# Substitutions in a minibinder against a TrkA C-terminal domain-containing protein

The starting design is a 66-residue minibinder with two strands and two helices. It sets its second strand against a loop of the target, a TrkA C-terminal domain-containing protein from Alkalibacterium, while its helices cover the neighbouring surface.

Target sequence: MLQKKIHQIPKVFEGEVIEFEVSVEPDSDLDGMMARYLRLPYGSKLVKVRRHNNEFIPHQDTVFWSGDELFFTADSGFVSEVKKQLDKLN

Starting design: PPFLLPGGQFVELDDPDDIAEFQRIEADFEAAVAGLPPNSPRFQALFDEYLDRVDALLDRADRRRQ

Predicted structure:
């Protein structure tokens, strides 16, 4: 029985990580944005989306909608900048 | 097979040439930033270049599916 290999992007930096969430506001730039176009600074990730009480890992083609809760992680040194950039989109 | 993108989203790459290209892009980035502080301007510039290469690969993969 062959076990499937999970393809993962190698870690290039590992530091203290801060978790936070952002709710997609109606008519924001995030509302209707495809996940692949959300460019995050190094040290940050979108780790899951919660929609209608279901959680999933976004695909590159996932389109965000108002009311989605986006869960991010960011290295502690970049959290303020990441939140600032997200506030501009939301 | 699914690959995890640096922003946390995933993509399905099935064409062997696309898979090889993605792995090359990752390896090139890891080699280029070896020993650099992540907060340095050079590291950030290399990361932006890496993201540009990934975007271009994903665009090519999308055209293949159409």
């Amino acid at each position: 029985m062959l076990q499937k290999k999970i393809h993962q992007i190698p870690k290039v930096f590992e530091g203290e990580v801060i978790e936070f969430e952002v709710s997609v506001e109606p008519d924001s730039d995030l509302d209707g944005m495809m996940a692949r176009y959300l460019r995050l600074p190094y040290g940050s990730k979108l780790v899951k989306v919660r929609r209608h009480n279901n959680e999933f890992i976004p695909h590159q083609d996932t389109v965000f909608w108002s009311g989605d809760e986006l869960f991010f992680t960011a290295d502690s040194g970049f959290v303020s900048e990441v939140k600032k950039q997200l506030d501009k989109l939301n | 097979p699914p690959f995890l993108l640096p922003g946390g989203q995933f993509v399905e790459l099935d064409d062997p040439d696309d898979i090889a290209e993605f792995q090359r892009i990752e390896a090139d980035f890891e080699a280029a930033v070896a020993g650099l502080p992540p907060n340095s301007p050079r590291f950030q510039a290399l990361f932006d270049e890496y993201l540009d290469r990934v975007d271009a690969l994903l665009d090519r993969a999308d055209r293949r599916r159409q």

In the second strand, binder F10 makes backbone hydrogen bonds with target P58 and Q60, and in the preceding loop binder G7 pairs with the backbone of target L46. The second helix rests F43 and F47 against target Y42 and presents a row of aspartates, D52, D55, D59 and D62, to target R39 and R36.

All structures and binding effects described here are predicted by computation, and none has been measured in a laboratory. Each design is made from the best one so far, called the parent sequence, and is compared with it.

## D59→G

The substitution D59→G, in the binder's second helix, is predicted to be tolerated. Glycine gives up the salt bridge to target R36, and binder L58 also loses contact with that arginine. The bridge appears dispensable, perhaps because other acidic groups lie nearby. With nothing gained, the parent sequence keeps D59.

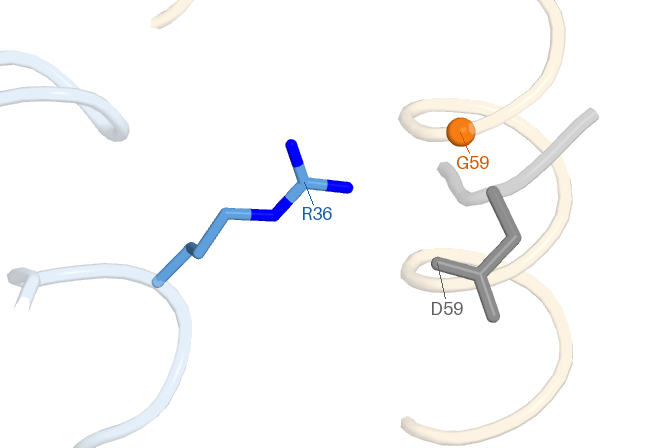
Binder D59→G beside target R36, with the old side chain in gray, the new residue in orange and the target in blue. Here and below, any dashes link polar atoms that lie close in one sampled model; the text follows the consensus of the predictions, so the two can differ.

## F10→L, F29→Y and L58→Y

Combining F10→L in the second strand, F29→Y in the first helix and L58→Y in the second gives a poorer predicted binder. In the parent sequence, F10 lies against target I57, P58 and H59, F29 against target V12, and L58 against target R36 and Q60. The new design cannot be placed reliably on the target, so no single substitution can be blamed. The combination is dropped.

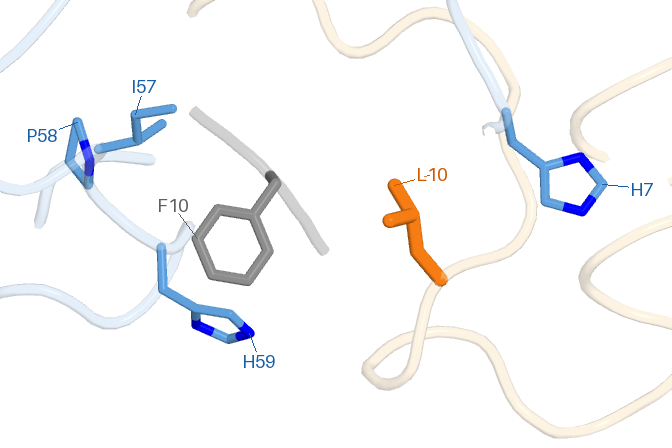
F10→L, overlaid on the parent pose, near target H7, I57, P58 and H59.

## P38→N

With P38→N, in the loop between the binder's helices, predicted affinity decreases. The proline touches target F13 and Y42, whereas the asparagine design has no dependable modelled position. Proline offers a nonpolar ring and restricts the backbone, and losing either property could matter. P38 stays.

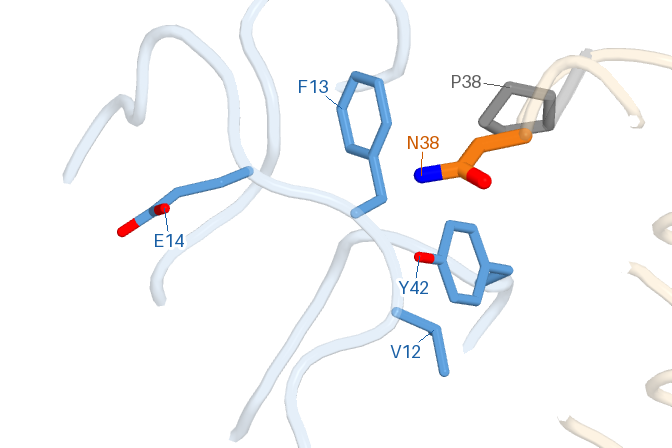
P38→N, overlaid on the parent pose, near target V12, F13, E14 and Y42.

## F10→K

F10→K leaves predicted affinity essentially unchanged. Lysine keeps the strand's backbone hydrogen bonds and still lies against target I57 and H59, though its side chain no longer rests on target P58. Binder Q9 meanwhile trades target P58 for A35. An aromatic ring seems unnecessary here, since the hydrocarbon part of lysine can apparently stand in for it. The parent sequence is retained.

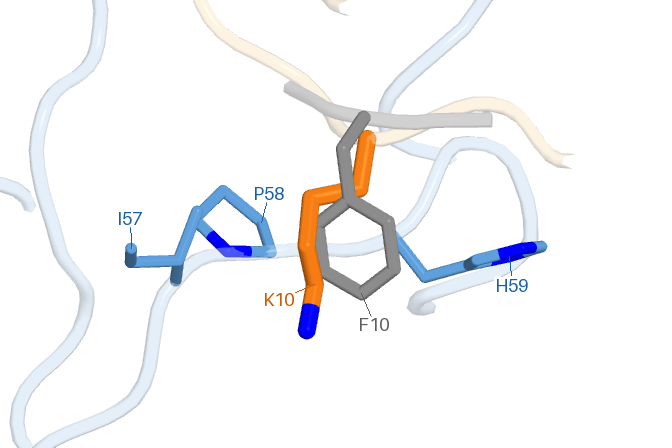
F10→K beside target I57, P58 and H59.

## F10→L

On its own, F10→L is predicted to be advantageous, and it enters the parent sequence. Like lysine, leucine preserves the backbone pairing and touches target I57 and H59 while giving up packing against P58. The binder shifts, and its E30 leaves target P10.

A compact, uncharged side chain may suit this patch better than phenylalanine or lysine, although the contacts do not establish why. The result also suggests that the earlier triple substitution suffered from one or both of its tyrosines.

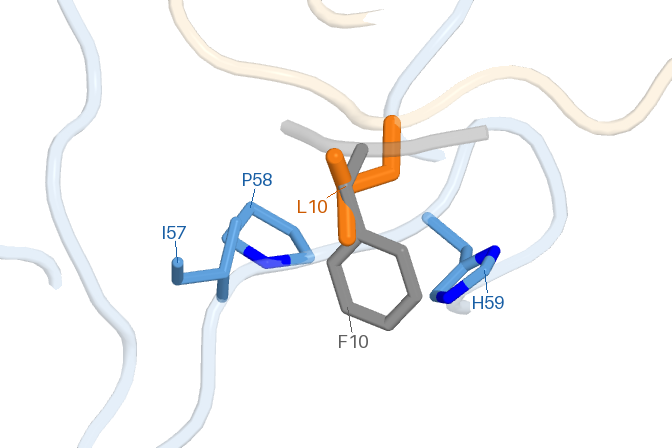
F10→L beside target I57, P58 and H59.

## D55→W

Predicted affinity decreases with D55→W in the second helix. The aspartate forms a salt bridge with target R39 and uses its backbone to hydrogen-bond to target R36. Tryptophan instead leans on target Y37 and R39. Binder Q9 gains a hydrogen bond to the backbone of target L38, but binder Q44 loses its bond to target Y42, and binder L58 parts from target R36 and Q60. The bulky ring seems a poor exchange for polar interactions, and it is not kept.

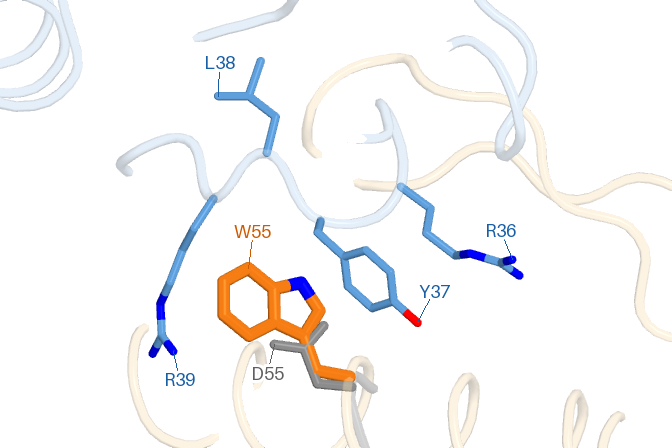
D55→W near target R36, Y37, L38 and R39, with the parent binder overlaid on the new pose.

## L10→F, E12→D and L51→I

Together, L10→F and E12→D in the second strand and L51→I in the second helix are predicted to be severely damaging. Beforehand, binder L10 meets target I57 and H59, binder E12 grazes target H59 and Q60, and binder L51 rests on target R39. No trustworthy arrangement emerges afterward. Restoring phenylalanine undoes a gain, and β-branched isoleucine is generally less suited to helices than leucine, but the effects cannot be separated. All three are discarded.

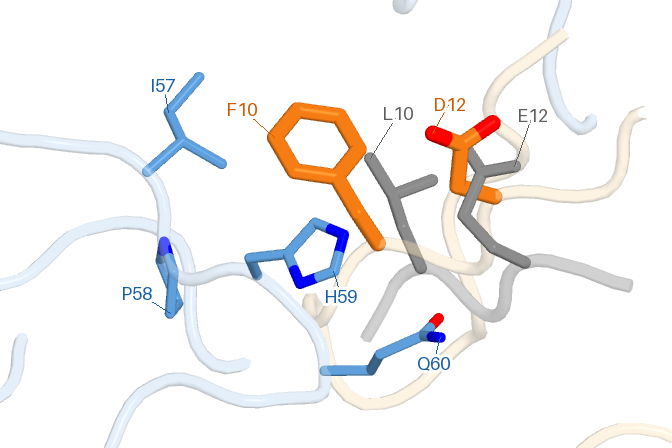
L10→F and E12→D near target I57, P58, H59 and Q60.

## L51→Y

L51→Y makes a poorer predicted binder, so leucine remains. Both side chains reach from the second helix to target R39, and the contacts do not explain the difference.

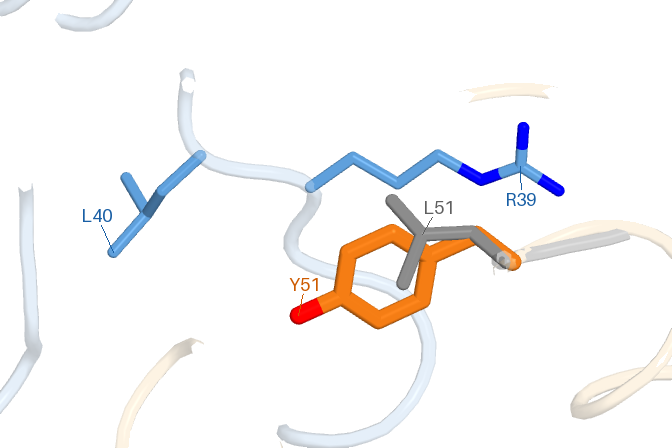
L51→Y near target R39 and L40, with the parent binder overlaid on the new pose.

## P38→I

After P38→I, predicted affinity decreases sharply. The loop proline touches target Y42 in the current parent sequence, but the placement of the isoleucine design is uncertain. Since a polar and a nonpolar replacement both fare worse, proline's shape or backbone constraint probably matters more than hydrophobicity alone. P38 is again retained.

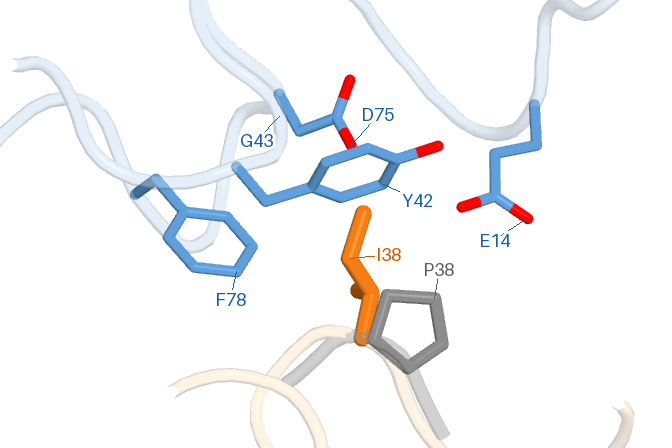
P38→I, overlaid on the parent pose, near target E14, Y42, G43, D75 and F78.

## F47→Y

With F47→Y in the second helix, predicted affinity increases, and the substitution is carried forward. Either ring lies against target Y42. The differences appear elsewhere: binder L4 reaches target I6, binder F29 reaches target I9, and binder P38 moves from target Y42 to F13. No hydrogen bond to the target is evident for the new hydroxyl, so the benefit may come from a small adjustment in how the surfaces meet.

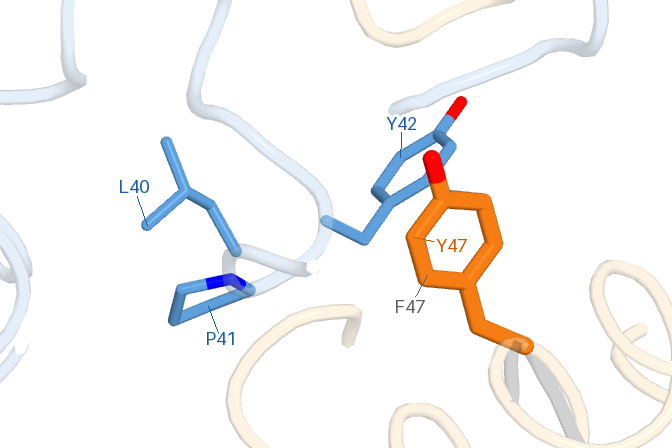
F47→Y near target L40, P41 and Y42, with the parent binder overlaid on the new pose.

## L10→R, F43→Y and Q44→N

The design carrying L10→R in the second strand with F43→Y and Q44→N in the second helix is a much poorer predicted binder. In the parent sequence, F43 and Q44 both touch target Y42, and the glutamine also bonds to that residue's backbone and meets target P41. Shorter asparagine might not span the gap, while arginine brings charge to leucine's site beside target I57 and H59. These remain conjectures because the complex cannot be modelled with confidence. None of the substitutions is kept.

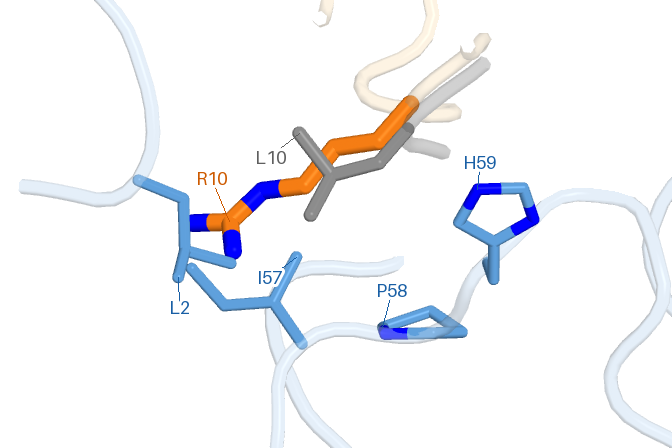
L10→R, overlaid on the parent pose, near target L2, I57, P58 and H59.

## Q9→I

Q9→I, in the second strand, yields a better predicted binder and a new parent sequence. Glutamine's hydrogen bond to the backbone of target A35 gives way to packing against target A35, R36 and P58. The backbone of binder E12 gains a hydrogen bond to target Q60, although binder P38 loses target F13. Isoleucine favors strand geometry and plausibly complements the nonpolar surface formed by alanine, proline and the stem of arginine.

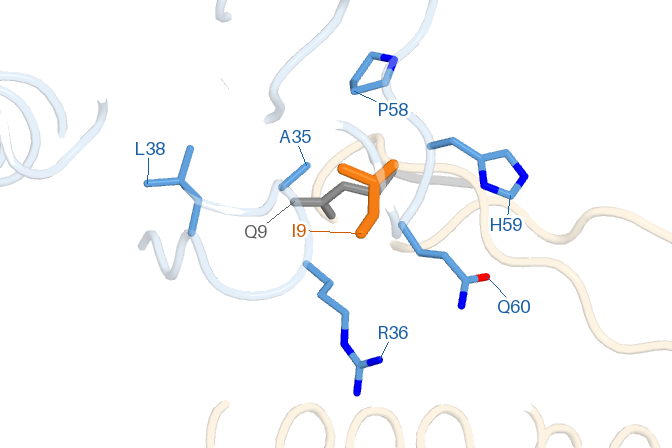
Q9→I among target A35, R36, L38, P58, H59 and Q60.

## V11→H

V11→H, in the same strand, is predicted to be strongly damaging. Valine rests against target Q60, whereas histidine hydrogen-bonds to it and the binder shifts. Binder P38 gains target Y42 and F78, but binder P6 loses target Y42, binder N39 loses target F78, and the backbone bond from binder E12 to target Q60 disappears. A new hydrogen bond can apparently cost more in overall fit than it returns. The parent sequence stands.

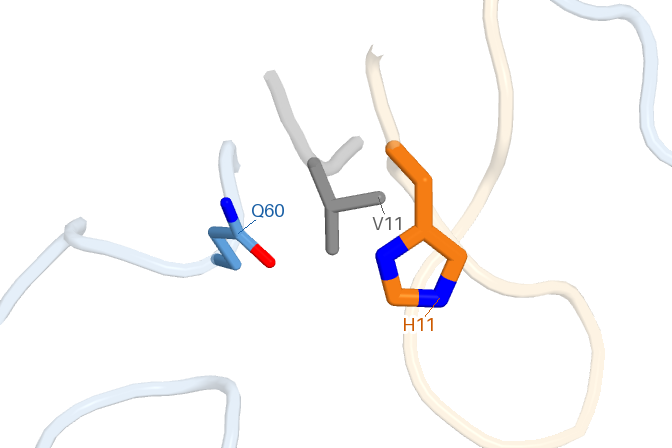
V11→H beside target Q60.

## E26→L, Y47→L and D55→M

Predicted affinity decreases greatly when E26→L in the first helix accompanies Y47→L and D55→M in the second. Binder position 26 has no persistent target contact in either form. Binder L47 still touches target Y42, but binder Q44 loses its hold on target P41 and Y42. Methionine lies against target R36 without aspartate's backbone hydrogen bond or its salt bridges to target R36 and R39.

A new bridge from binder D48 to target R39 seems insufficient to compensate. The loss cannot be assigned to one substitution, and the design is set aside.

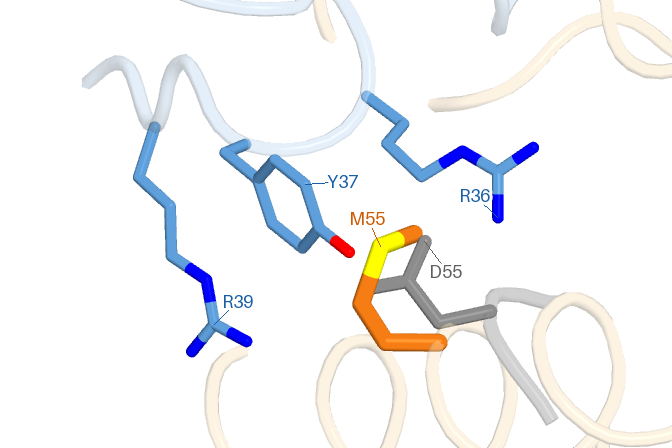
D55→M near target R36, Y37 and R39.

## V11→I, Q23→H and D55→N

Predicted affinity increases when V11→I in the second strand accompanies Q23→H in the first helix and D55→N in the second. Isoleucine maintains the contact with target Q60. Histidine lies against target K5 and hydrogen-bonds to it, where glutamine had no lasting partner. Asparagine surrenders the salt bridges but hydrogen-bonds to both the side chain and backbone of target R36, while binder D48 loses a backbone bond to target R39.

The new polar contacts are plausible contributors, though no substitution is tested alone. All three join the parent sequence.

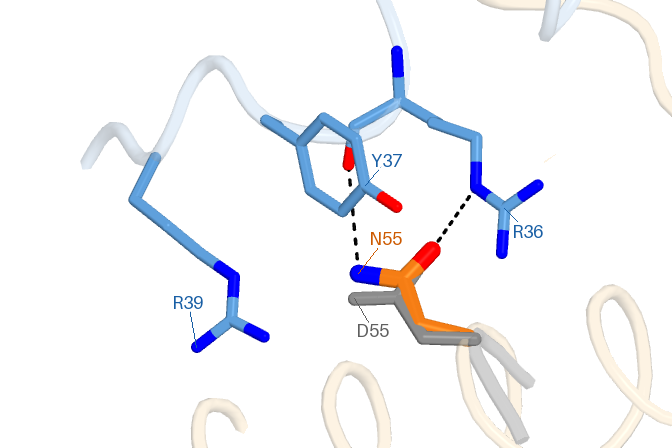
D55→N near target R36, Y37 and R39.

## L4→Q

In the first strand, L4→Q is predicted to be tolerated, with no gain. Leucine only brushes target K5, and glutamine is similarly marginal beside target I57. Binder E30 loses contact with target H7 at no evident cost. Position 4 seems peripheral in this pose, and the parent sequence keeps leucine.

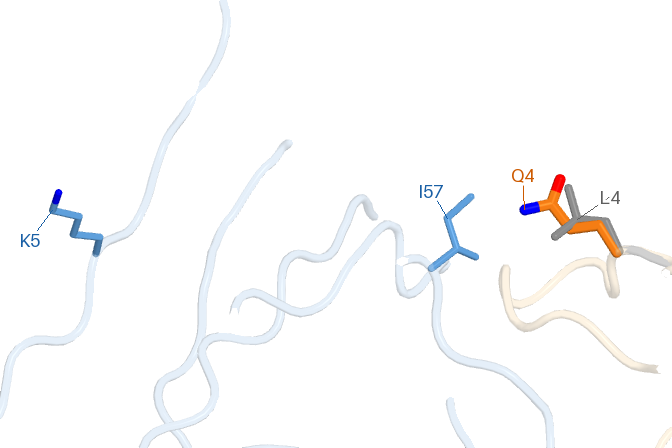
L4→Q near target K5 and I57.

## P6→D

P6→D, in the loop between the strands, is predicted to be damaging. Proline sits against target Y42, whereas aspartate merely skims target Y42, S44 and K45. Farther away, binder E30 leaves target H7, and binder N55 loses part of its hydrogen bonding to target R36. Proline may both cover the aromatic ring and shape the turn that seats the binder. It is retained.

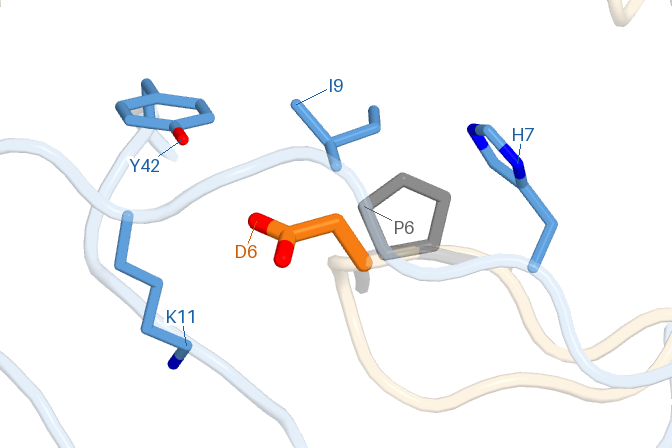
P6→D near target H7, I9, K11 and Y42.

## F3→W, E12→R and E26→A

Making F3→W and E12→R in the strands with E26→A in the first helix gives a poorer predicted binder. Tryptophan loses phenylalanine's contact with target K5, and alanine loses the packing and hydrogen bond that glutamate now makes with target H7. Arginine preserves the bond to target Q60, which uses the binder's backbone. Binder E30 also leaves target H7, and binder N55 exchanges some hydrogen bonding to target R36 for simple packing. Reduced contact with the target's N-terminal segment may contribute, but the individual effects are unresolved. The parent sequence is unchanged.

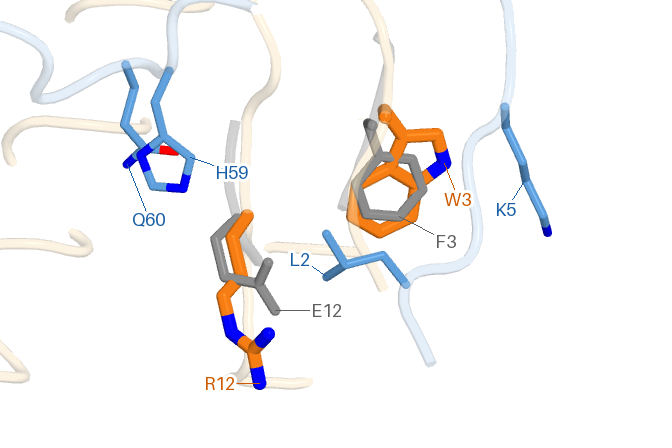
E12→R and F3→W near target L2, K5, H59 and Q60.

## The final design: Q9→I, F10→L, V11→I, Q23→H, F47→Y and D55→N

The best design carries these six substitutions. It is a far better predicted binder than the starting design, and its interface is modelled with confidence.

Final sequence: PPFLLPGGILIELDDPDDIAEFHRIEADFEAAVAGLPPNSPRFQALYDEYLDRVNALLDRADRRRQ

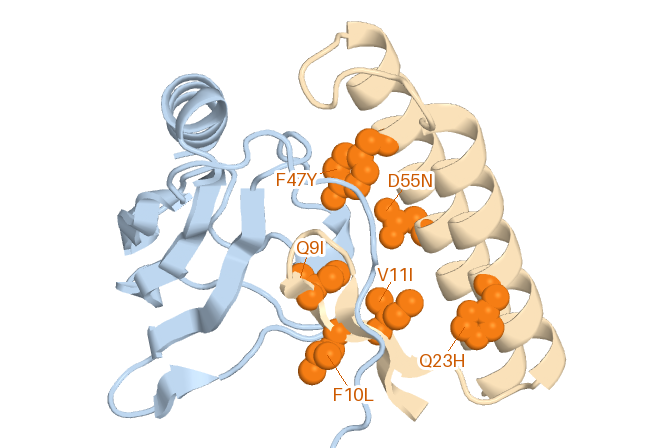
The whole final complex, with the target in pale blue, the binder in pale orange and the side chains that differ from the start as orange spheres.

## What the target asks of a binder

The predictions favor a binder that pairs its backbone with target L46, P58 and Q60 and carries aliphatic side chains along the second strand. Binder I9 covers target A35, R36 and P58, binder L10 meets target I57 and H59, and valine or isoleucine at position 11 rests on target Q60.

Around target P41 and Y42, they favor binder Y47, accompanied by P6, F43 and a hydrogen-bonding Q44, with proline preserved at binder position 38. Facing target R36 and R39, the preferred designs have leucine at position 51 and a small polar residue, aspartate or asparagine, at 55. Acidic neighbours supply salt bridges, although that of binder D59 appears dispensable. Binder F3, H23 and E26 engage target K5 and H7, but their separate value is untested.

The predictions argue against replacing either of those loop prolines, and against histidine at binder position 11, tyrosine at 51 or tryptophan at 55. They favor side chains that fit their local patch while leaving the surrounding hydrogen bonds and packing largely intact.